Side-chain changes in a nanobody designed against acylphosphatase

The target was acylphosphatase: MTVRVLVSGFVQGVGFRHFIKSNAQSLNIKGWVKNLPDGKVEAMLHGDEEKIEHLIAICKKGPFLSEVEDMRVEKIKSAEAFEKFEIIHS

The starting nanobody, numbered sequentially rather than by an antibody scheme, was: QVQLVESGGGLVQAGGSLRLSCAASGITISDYALAWYRQDPGKQRALVARISSFGFERYDDSVKGRFTISRDNAKNTVHLQMNSLKPEDTAVYYCNAKQYLYGDNYWGQGTQVTVSS

This is the structural model for those sequences.
Amino acid sequence: MTVRVLVSGFVQGVGFRHFIKSNAQSLNIKGWVKNLPDGKVEAMLHGDEEKIEHLIAICKKGPFLSEVEDMRVEKIKSAEAFEKFEIIHS
Amino acid sequence: QVQLVESGGGLVQAGGSLRLSCAASGITISDYALAWYRQDPGKQRALVARISSFGFERYDDSVKGRFTISRDNAKNTVHLQMNSLKPEDTAVYYCNAKQYLYGDNYWGQGTQVTVSS
């Protein structure tokens, strides 16, 4: 299963991308996470559906200094293979 | 105390419709995957329909196009709209709420659905 997640709020500059990466790796979820120019965080999550649901619940709470105001989740129909979870730097 | 309370079951003629409802208390369903299962006598519970915490739906092939699962996070309820009912749909239907983060897995008491030919 693959989903795209868009996180809004006080989510940049607070360790959010590293928080997502660490939790994704422990759940064997592949994909990526990046900061967007508009201040949001975007992630692509590939893995087991229940583990993805778990990661999304963790992201709603976020790391200590963050404040998540909104999350949008879109199911992606893609054959794209992901071998690791990485932070994308712009 | 977590409770899931099903309602809306009963006797209906083939081709008819029922709407099952499940009211949750003691949890906030927005954090849960919600499902309806059925149980036939002497068998294990089987998935009928599931809606994820982010709104994605799955259906057993036998009910696709006839049944619709929905959630109302504001009212803390989940529903199963059952259309074009067949005698084969006769079973006890159970509401289920599951959250992988805590391992929580809650069940309702079940509601009987009986479809007469």
């Amino acid at each position: 299963m693959t989903v795209r997640v868009l996180v809004s709020g006080f989510v940049q500059g607070v360790g959010f991308r590293h928080f997502i990466k660490s939790n994704a790796q422990s759940l064997n979820i592949k994909g990526w996470v990046k900061n967007l120019p508009d201040g949001k965080v975007e992630a692509m999550l590939h893995g087991d559906e229940e583990k993805i649901e778990h990661l999304i619940a963790i992201c709603k709470k976020g790391p200590f200094l963050s404040e998540v105001e909104d999350m949008r989740v879109e199911k992606i129909k893609s054959a794209e293979a992901f071998e690791k979870f990485e932070i994308i730097h712009s | 105390q977590v409770q899931l309370v099903e309602s809306g079951g009963g006797l209906v003629q083939a081709g008819g419709s029922l709407r099952l409802s499940c009211a949750a208390s003691g949890i906030t369903i927005s954090d849960y995957a919600l499902a309806w299962y059925r149980q036939d006598p002497g068998k294990q519970r089987a998935l009928v329909a599931r809606i994820s915490s982010f709104g994605f739906e799955r259906y057993d092939d036998s009910v696709k196009g006839r049944f619709t699962i929905s959630r109302d996070n504001a009212k803390n309820t989940v529903h199963l709209q059952m259309n074009s009912l067949k005698p084969e749909d006769t079973a006890v239907y159970y509401c289920n709420a599951k959250q992988y983060l805590y391992g929580d897995n809650y069940w309702g008491q079940g509601t009987q659905v009986t479809v007469s030919s």

Nothing here was measured; every structure and every outcome is a computed prediction.

The first mutant, R58F+Y100L+Y102Q, was a poorer predicted binder than the starting nanobody, which served as the reference. It replaced an arginine in the binder's CDR2 loop with an aromatic ring and removed two tyrosines from CDR3. Neither design could be placed reliably on the target, so contacts could not explain the difference.

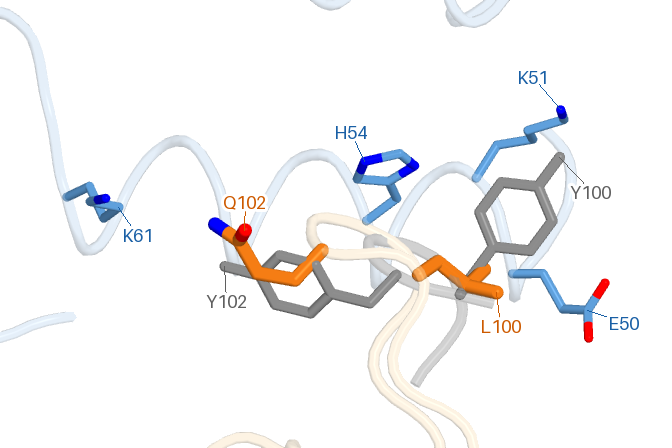
Y100L and Y102Q are shown with target Glu50, Lys51, His54 and Lys61, with old side chains in gray, new ones in orange and target residues in blue. Throughout, dashed lines are the polar contacts of just the one model drawn; some don't hold up in repeat predictions, and the text doesn't count them.

For S53T+L101Y, the predicted effect was negative. Threonine added a methyl group at binder position 53 in CDR2, and tyrosine put a ring and a hydroxyl in place of a CDR3 leucine. The binding mode remained uncertain, and neither change was kept.

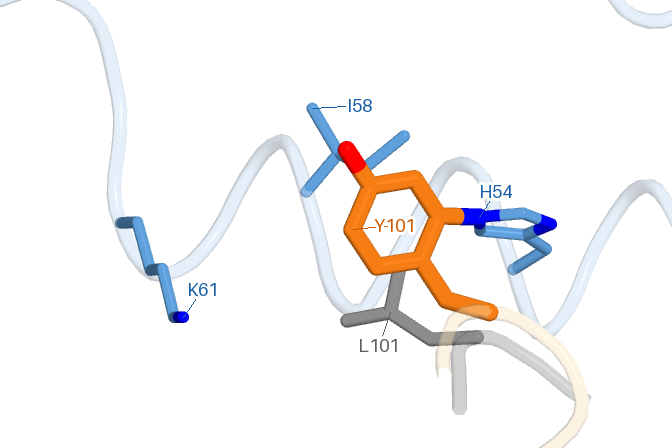
L101Y is shown with target His54, Ile58 and Lys61.

R50L+S53A+F56P was predicted to be harmful. The binder's CDR2 lost a positive charge, a hydroxyl and an aromatic ring, and acquired a proline, which restricts the backbone. With no trustworthy complex, there was no telling which mattered.

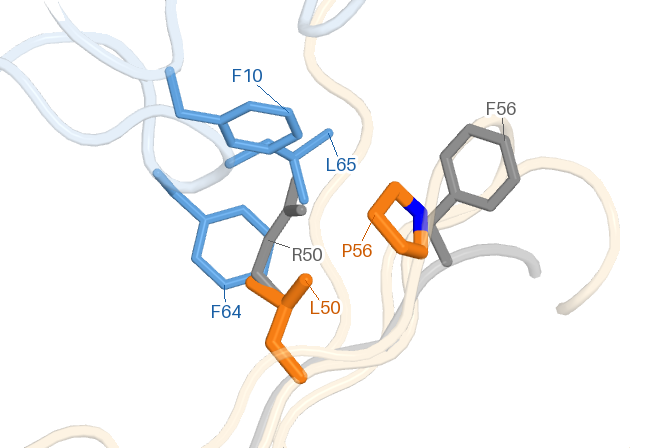
F56P and R50L appear with target Phe10, Phe64 and Leu65, the old binder overlaid on the new pose.

Next came S52D+Y100W+L101K, which was expected to be a weaker binder. It introduced an acid into CDR2, while in CDR3 it enlarged a ring and exchanged a hydrophobic side chain for a charged one. Again, no dependable contacts emerged to explain the result.

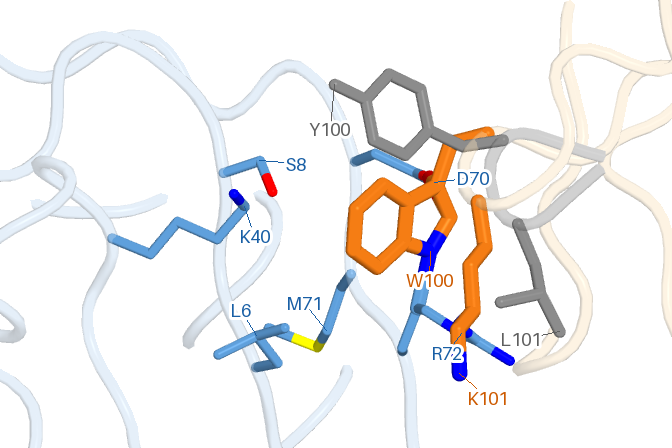
Y100W and L101K appear with target Leu6, Lys40, Asp70, Met71 and Arg72, the old binder overlaid on the new pose.

F54R+Y102D also had a negative predicted effect. Two of the binder's aromatic residues became charged ones, which are generally costlier to bury, although the placement was too uncertain to say whether either was buried. The starting nanobody remained the reference.

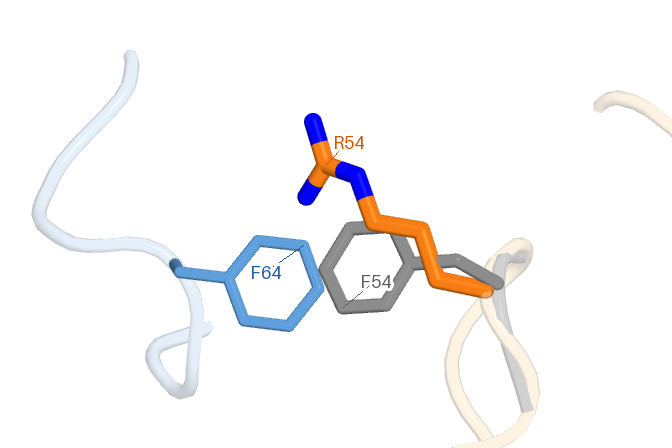
F54R appears with target Phe64, the old binder overlaid on the new pose.

S52G+Y100M was predicted to be helpful and became the new reference. The nanobody now had a credible position, mainly against the target helix running from Glu49 to Lys61. The binder's Met100 lay against target Glu53, and its Gly52 just grazed the same residue. Perhaps removing the serine side chain made room for the helix, or flexible methionine fitted where tyrosine had not; the two changes came together, so neither could be credited alone.

This complex also showed what the unchanged residues were doing. The binder's Arg50 formed salt bridges with target Glu49, Glu50 and Glu53, and its Lys98 paired with target Glu50. Around this charged centre, binder Phe54, Phe56 and Leu101 supplied hydrophobic packing.

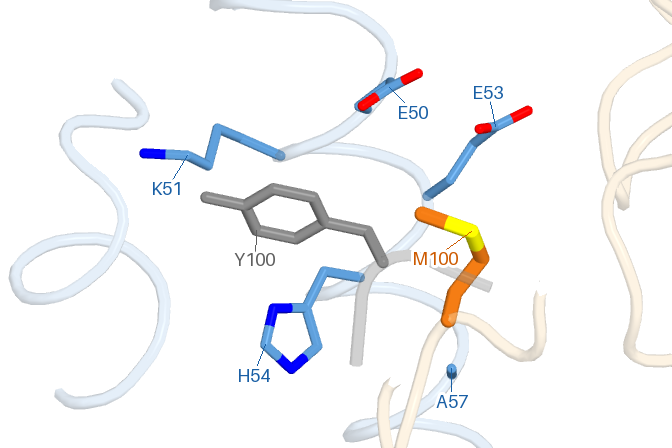
Y100M is shown with target Glu50, Lys51, Glu53, His54 and Ala57.

Against this reference, R50Y+F54L+L101E was a far poorer predicted binder and had no reliable placement. Tyrosine could not reproduce the salt bridges of binder Arg50. The binder's Phe54 had rested on target Met1, Ile52, Glu53, Ile56 and Val73, and its Leu101 on target Ala57, Ile58 and Lys61. Altering both of these largely nonpolar contacts, while making the binder more negative opposite a cluster of glutamates, offered several plausible reasons for the loss.

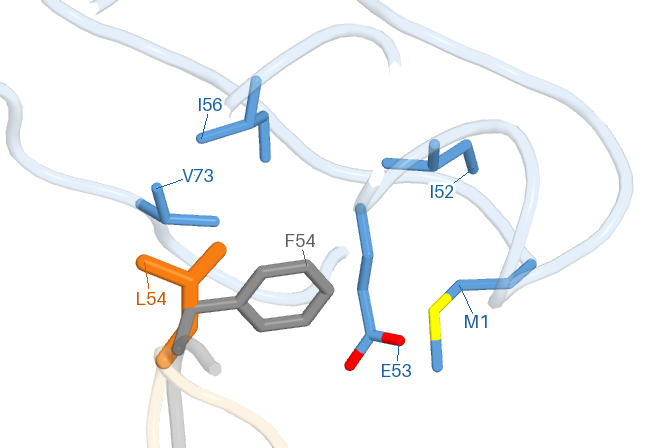
F54L is shown with target Met1, Ile52, Glu53, Ile56 and Val73, the mutant superimposed on the earlier design's pose.

The predicted effect of G52S+M100G was negative. It restored the binder's original serine at position 52 and removed the methionine side chain that had leaned on target Glu53, and the complex became uncertain again. Simply getting rid of the original Tyr100 was therefore not enough, at least with Ser52 in the binder.

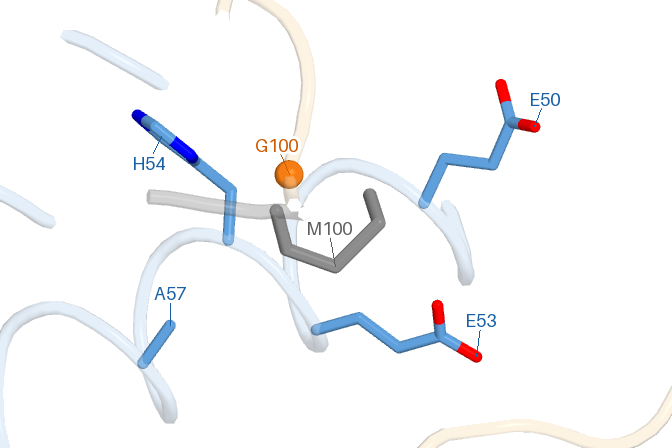
M100G is shown with target Glu50, Glu53, His54 and Ala57.

F54L+K98D was predicted to be very harmful. Binder Lys98 had formed a salt bridge with target Glu50, and an aspartate in its place would be expected to repel that glutamate. The binder also lost its Phe54 ring from the patch around target Ile52 and Ile56, so the charge reversal could not take all the blame. No convincing complex remained.

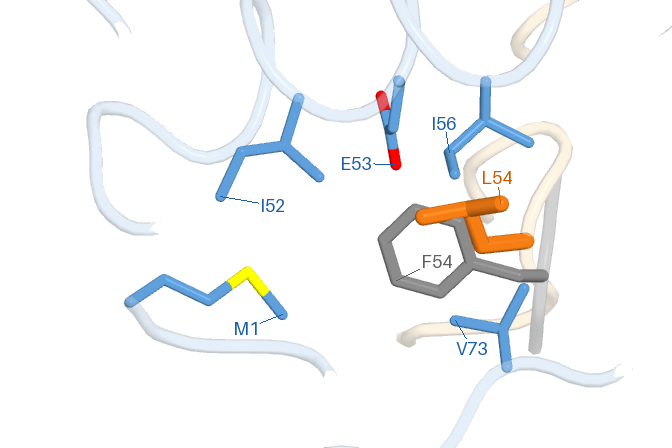
F54L is shown with target Met1, Ile52, Glu53, Ile56 and Val73.

With F56P+R58G+K98G, the nanobody was expected to be a much weaker binder. In the reference, its Phe56 had lain against target Met1 and Lys75, its Arg58 had brushed target Glu49 and Glu50, and its Lys98 had paired with the latter. The mutant gave up a ring and two positive charges and could no longer be placed with confidence. Proline and glycine may also have altered the shapes of the loops.

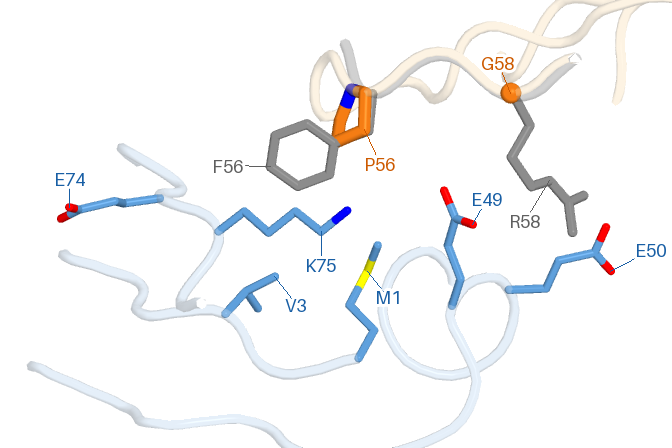
F56P and R58G are shown with target Met1, Val3, Glu49, Glu50 and Lys75, the mutant superimposed on the earlier design's pose.

G52K+F54L+F56W had a strongly negative predicted effect. Lysine might seem a natural partner for target Glu53, but binder Gly52 had already reached that residue without a side chain, so there may have been little room. The binder's two CDR2 phenylalanines, which had both touched target Met1, were reshaped at the same time, one shrinking and one growing. The resulting structure was too uncertain to separate these explanations.

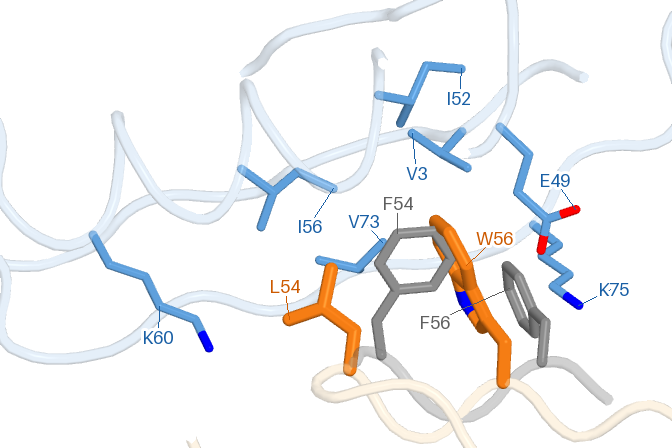
F56W and F54L are shown with target Val3, Ile52, Ile56, Val73 and Lys75.

G52L+R58M+Y102R, too, was a much poorer predicted binder, with no clear binding mode. Binder Tyr102 had made a hydrogen bond to target Lys61, and arginine would have brought a like charge toward that lysine. Meanwhile, methionine removed a positive charge near target Glu49 and Glu50, and leucine added bulk beside target Glu53. Any of these could have contributed.

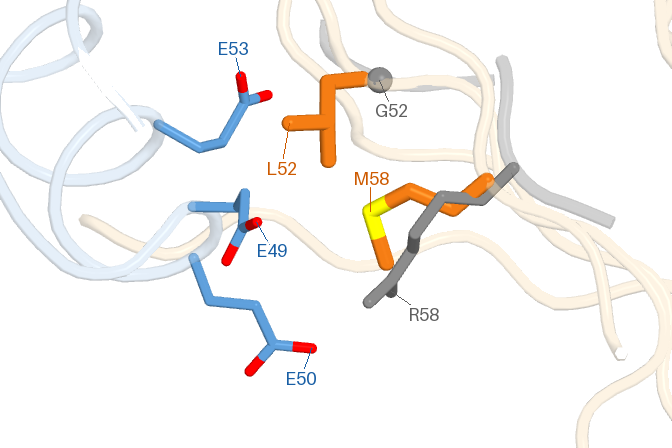
G52L and R58M are shown with target Glu49, Glu50 and Glu53.

G52L+F54L+F56L, which put three leucines into CDR2, was predicted to be highly harmful. The loop stayed hydrophobic, yet the packing of its two rings against the target's helix and strands gave way to no dependable arrangement. This suggested that greasiness alone was insufficient: branched leucine may have lacked the reach of phenylalanine, or crowded the space left by binder Gly52.

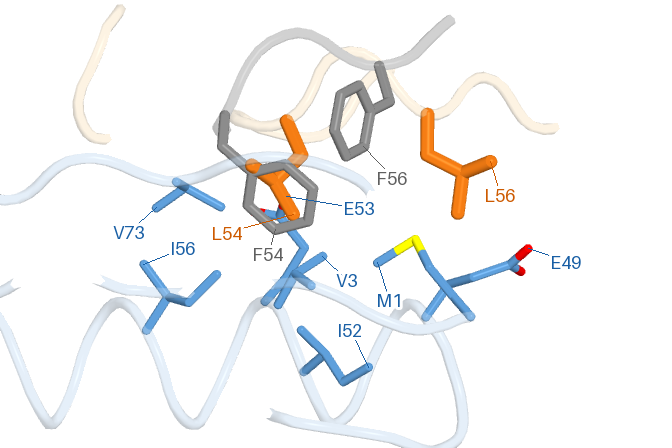
F54L and F56L are shown with target Met1, Val3, Ile52, Ile56 and Val73.

For G52A+F56L+K98R, the predicted effect was negative, though less severe. Alanine added only a methyl group near target Glu53, leucine kept a nonpolar side chain for target Met1, and arginine preserved the charge that had paired with target Glu50. The milder chemistry may explain the smaller penalty, but the placement was still unreliable, and S52G+Y100M remained the reference.

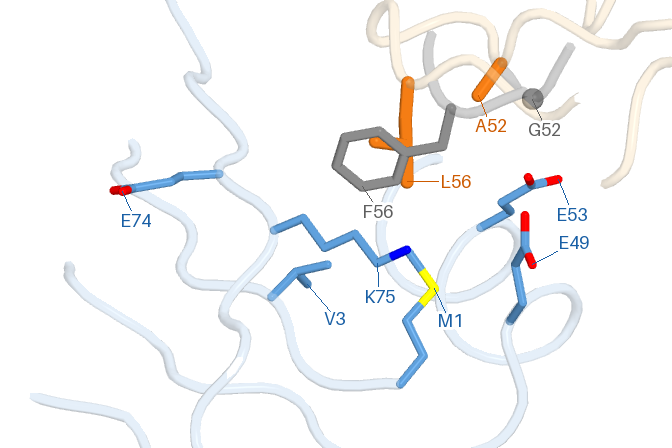
F56L and G52A are shown with target Met1, Val3, Glu53 and Lys75.

S53T+F54M+L101Y was expected to be a stronger binder, and all three changes were carried into the reference. Binder Met54 kept the phenylalanine's contacts with target Ile52, Glu53, Ile56 and Val73, though not Met1. Binder Tyr101 covered target Ala57, Ile58 and Lys61, as leucine had, and also reached His54. There were losses as well: binder Thr53 only skimmed target Glu53, where serine had made a backbone hydrogen bond, and binder Met100 no longer rested on that glutamate.

An adaptable, unbranched methionine and a broader ring may have outweighed those losses. Recall that S53T+L101Y had been predicted to be harmful in the starting nanobody. Either F54M supplied the gain here, or the pair behaved differently among its new neighbours.

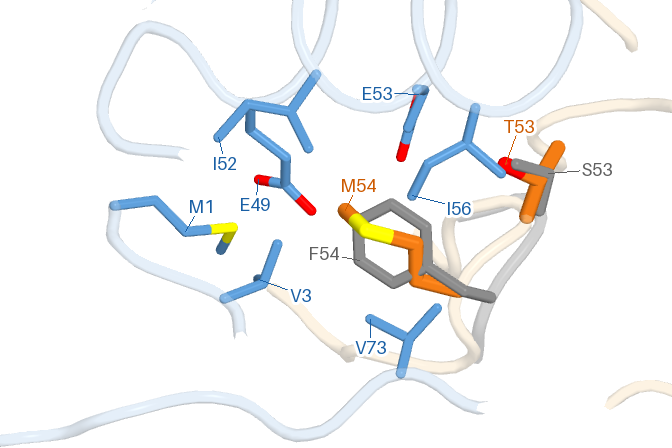
F54M and S53T are shown with target Met1, Ile52, Glu53, Ile56 and Val73.

S30R+Q99D+D104N was a far better predicted binder and took over as the reference. None of these binder positions, one in CDR1 and two in CDR3, made steady contact with the target before or after, so direct contacts did not explain the gain.

The differences appeared elsewhere. Binder Arg58 gained a salt bridge with target Glu50, while binder Arg50 went from a salt bridge with that glutamate to packing against it. Binder Met100 returned to target Glu53, whereas binder Tyr101 left target His54 and binder Tyr102 lost its hydrogen bond to target Lys61. The changes may have adjusted the loops indirectly, and their net gain in positive charge may have suited this acidic site.

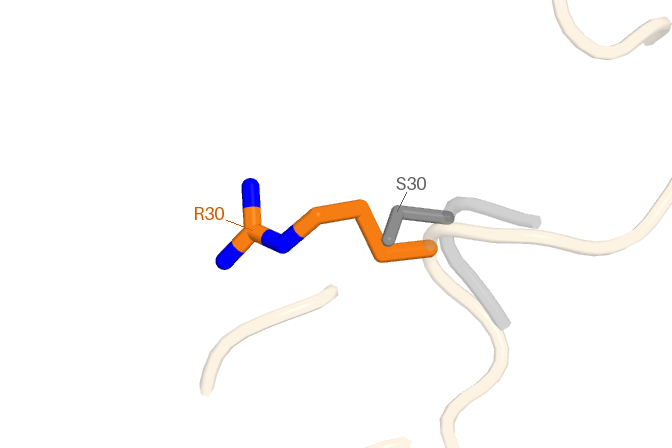
S30R is shown, with no target residue near enough to be drawn.

M54S+M100N+Y101D was predicted to be severely harmful. Binder Met54 had covered the patch around target Ile52, Ile56 and Val73, and binder Tyr101 had lain on target Ala57, Ile58 and Lys61. Binder Met100 had pressed against target Glu50 and Glu53, with a backbone hydrogen bond to target His54. Shorter, polar replacements probably could not cover those surfaces, and no credible complex was found.

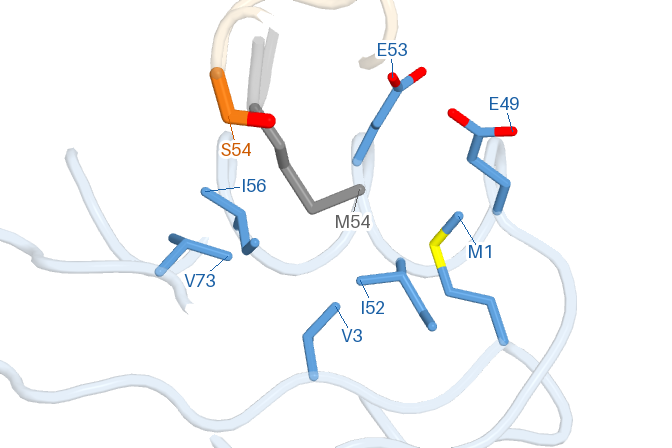
M54S is shown with target Ile52, Glu53, Ile56 and Val73, the mutant superimposed on the earlier design's pose.

F56R+R58E+Y101P was expected to be a far weaker binder, and its position on the target was unresolved. Binder Phe56 had sat on target Met1, Val3 and Lys75, an unpromising setting for arginine. Glutamate at binder position 58 would have faced target Glu49 and Glu50, presumably turning salt bridges into repulsion. Proline removed the binder's Tyr101 ring from the target helix and may have distorted CDR3.

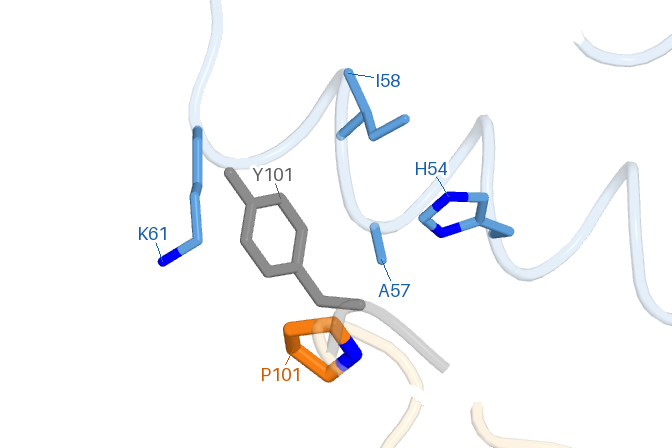
Y101P is shown with target His54, Ala57, Ile58 and Lys61, the mutant superimposed on the earlier design's pose.

The best design overall thus carried S30R+S52G+S53T+F54M+Q99D+Y100M+L101Y+D104N. It was a far better predicted binder than the starting nanobody, although its interface was modelled with only moderate confidence.

Its sequence was: QVQLVESGGGLVQAGGSLRLSCAASGITIRDYALAWYRQDPGKQRALVARIGTMGFERYDDSVKGRFTISRDNAKNTVHLQMNSLKPEDTAVYYCNAKDMYYGNNYWGQGTQVTVSS

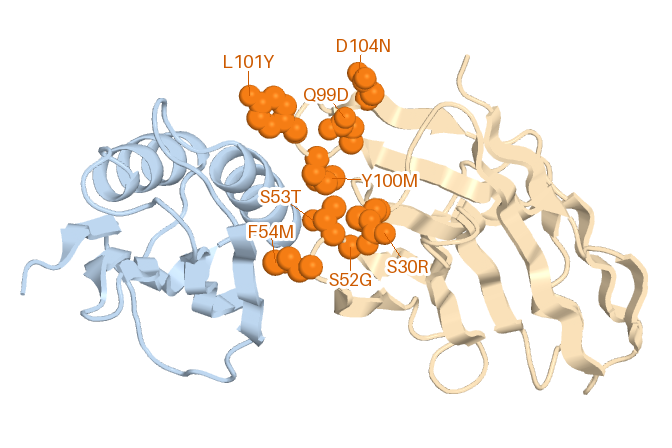
The whole final complex is shown with the target in pale blue, the binder in pale orange and the side chains that differ from the start as orange spheres.

What, then, did this target want? The predictions favored positive side chains at binder positions 50, 58 and 98, facing target Glu49, Glu50 and Glu53. Around these they favored substantial packing residues on the binder: Met54 on target Ile52, Ile56 and Val73; Phe56 on target Met1, Val3 and Lys75; Met100 along target Glu50 and Glu53; and Tyr101 on target Ala57, Ile58 and Lys61. They also favored glycine at binder position 52, next to a backbone hydrogen bond between binder Thr53 and target Glu53.

The predictions went against mutants that removed or reversed those positive charges, enlarged binder position 52, put leucine at 54 or 56, or replaced the packing residues with proline or short polar side chains. Because every mutant combined several changes, these were preferences inferred from combinations, and one large predicted gain came from positions with no steady target contact at all.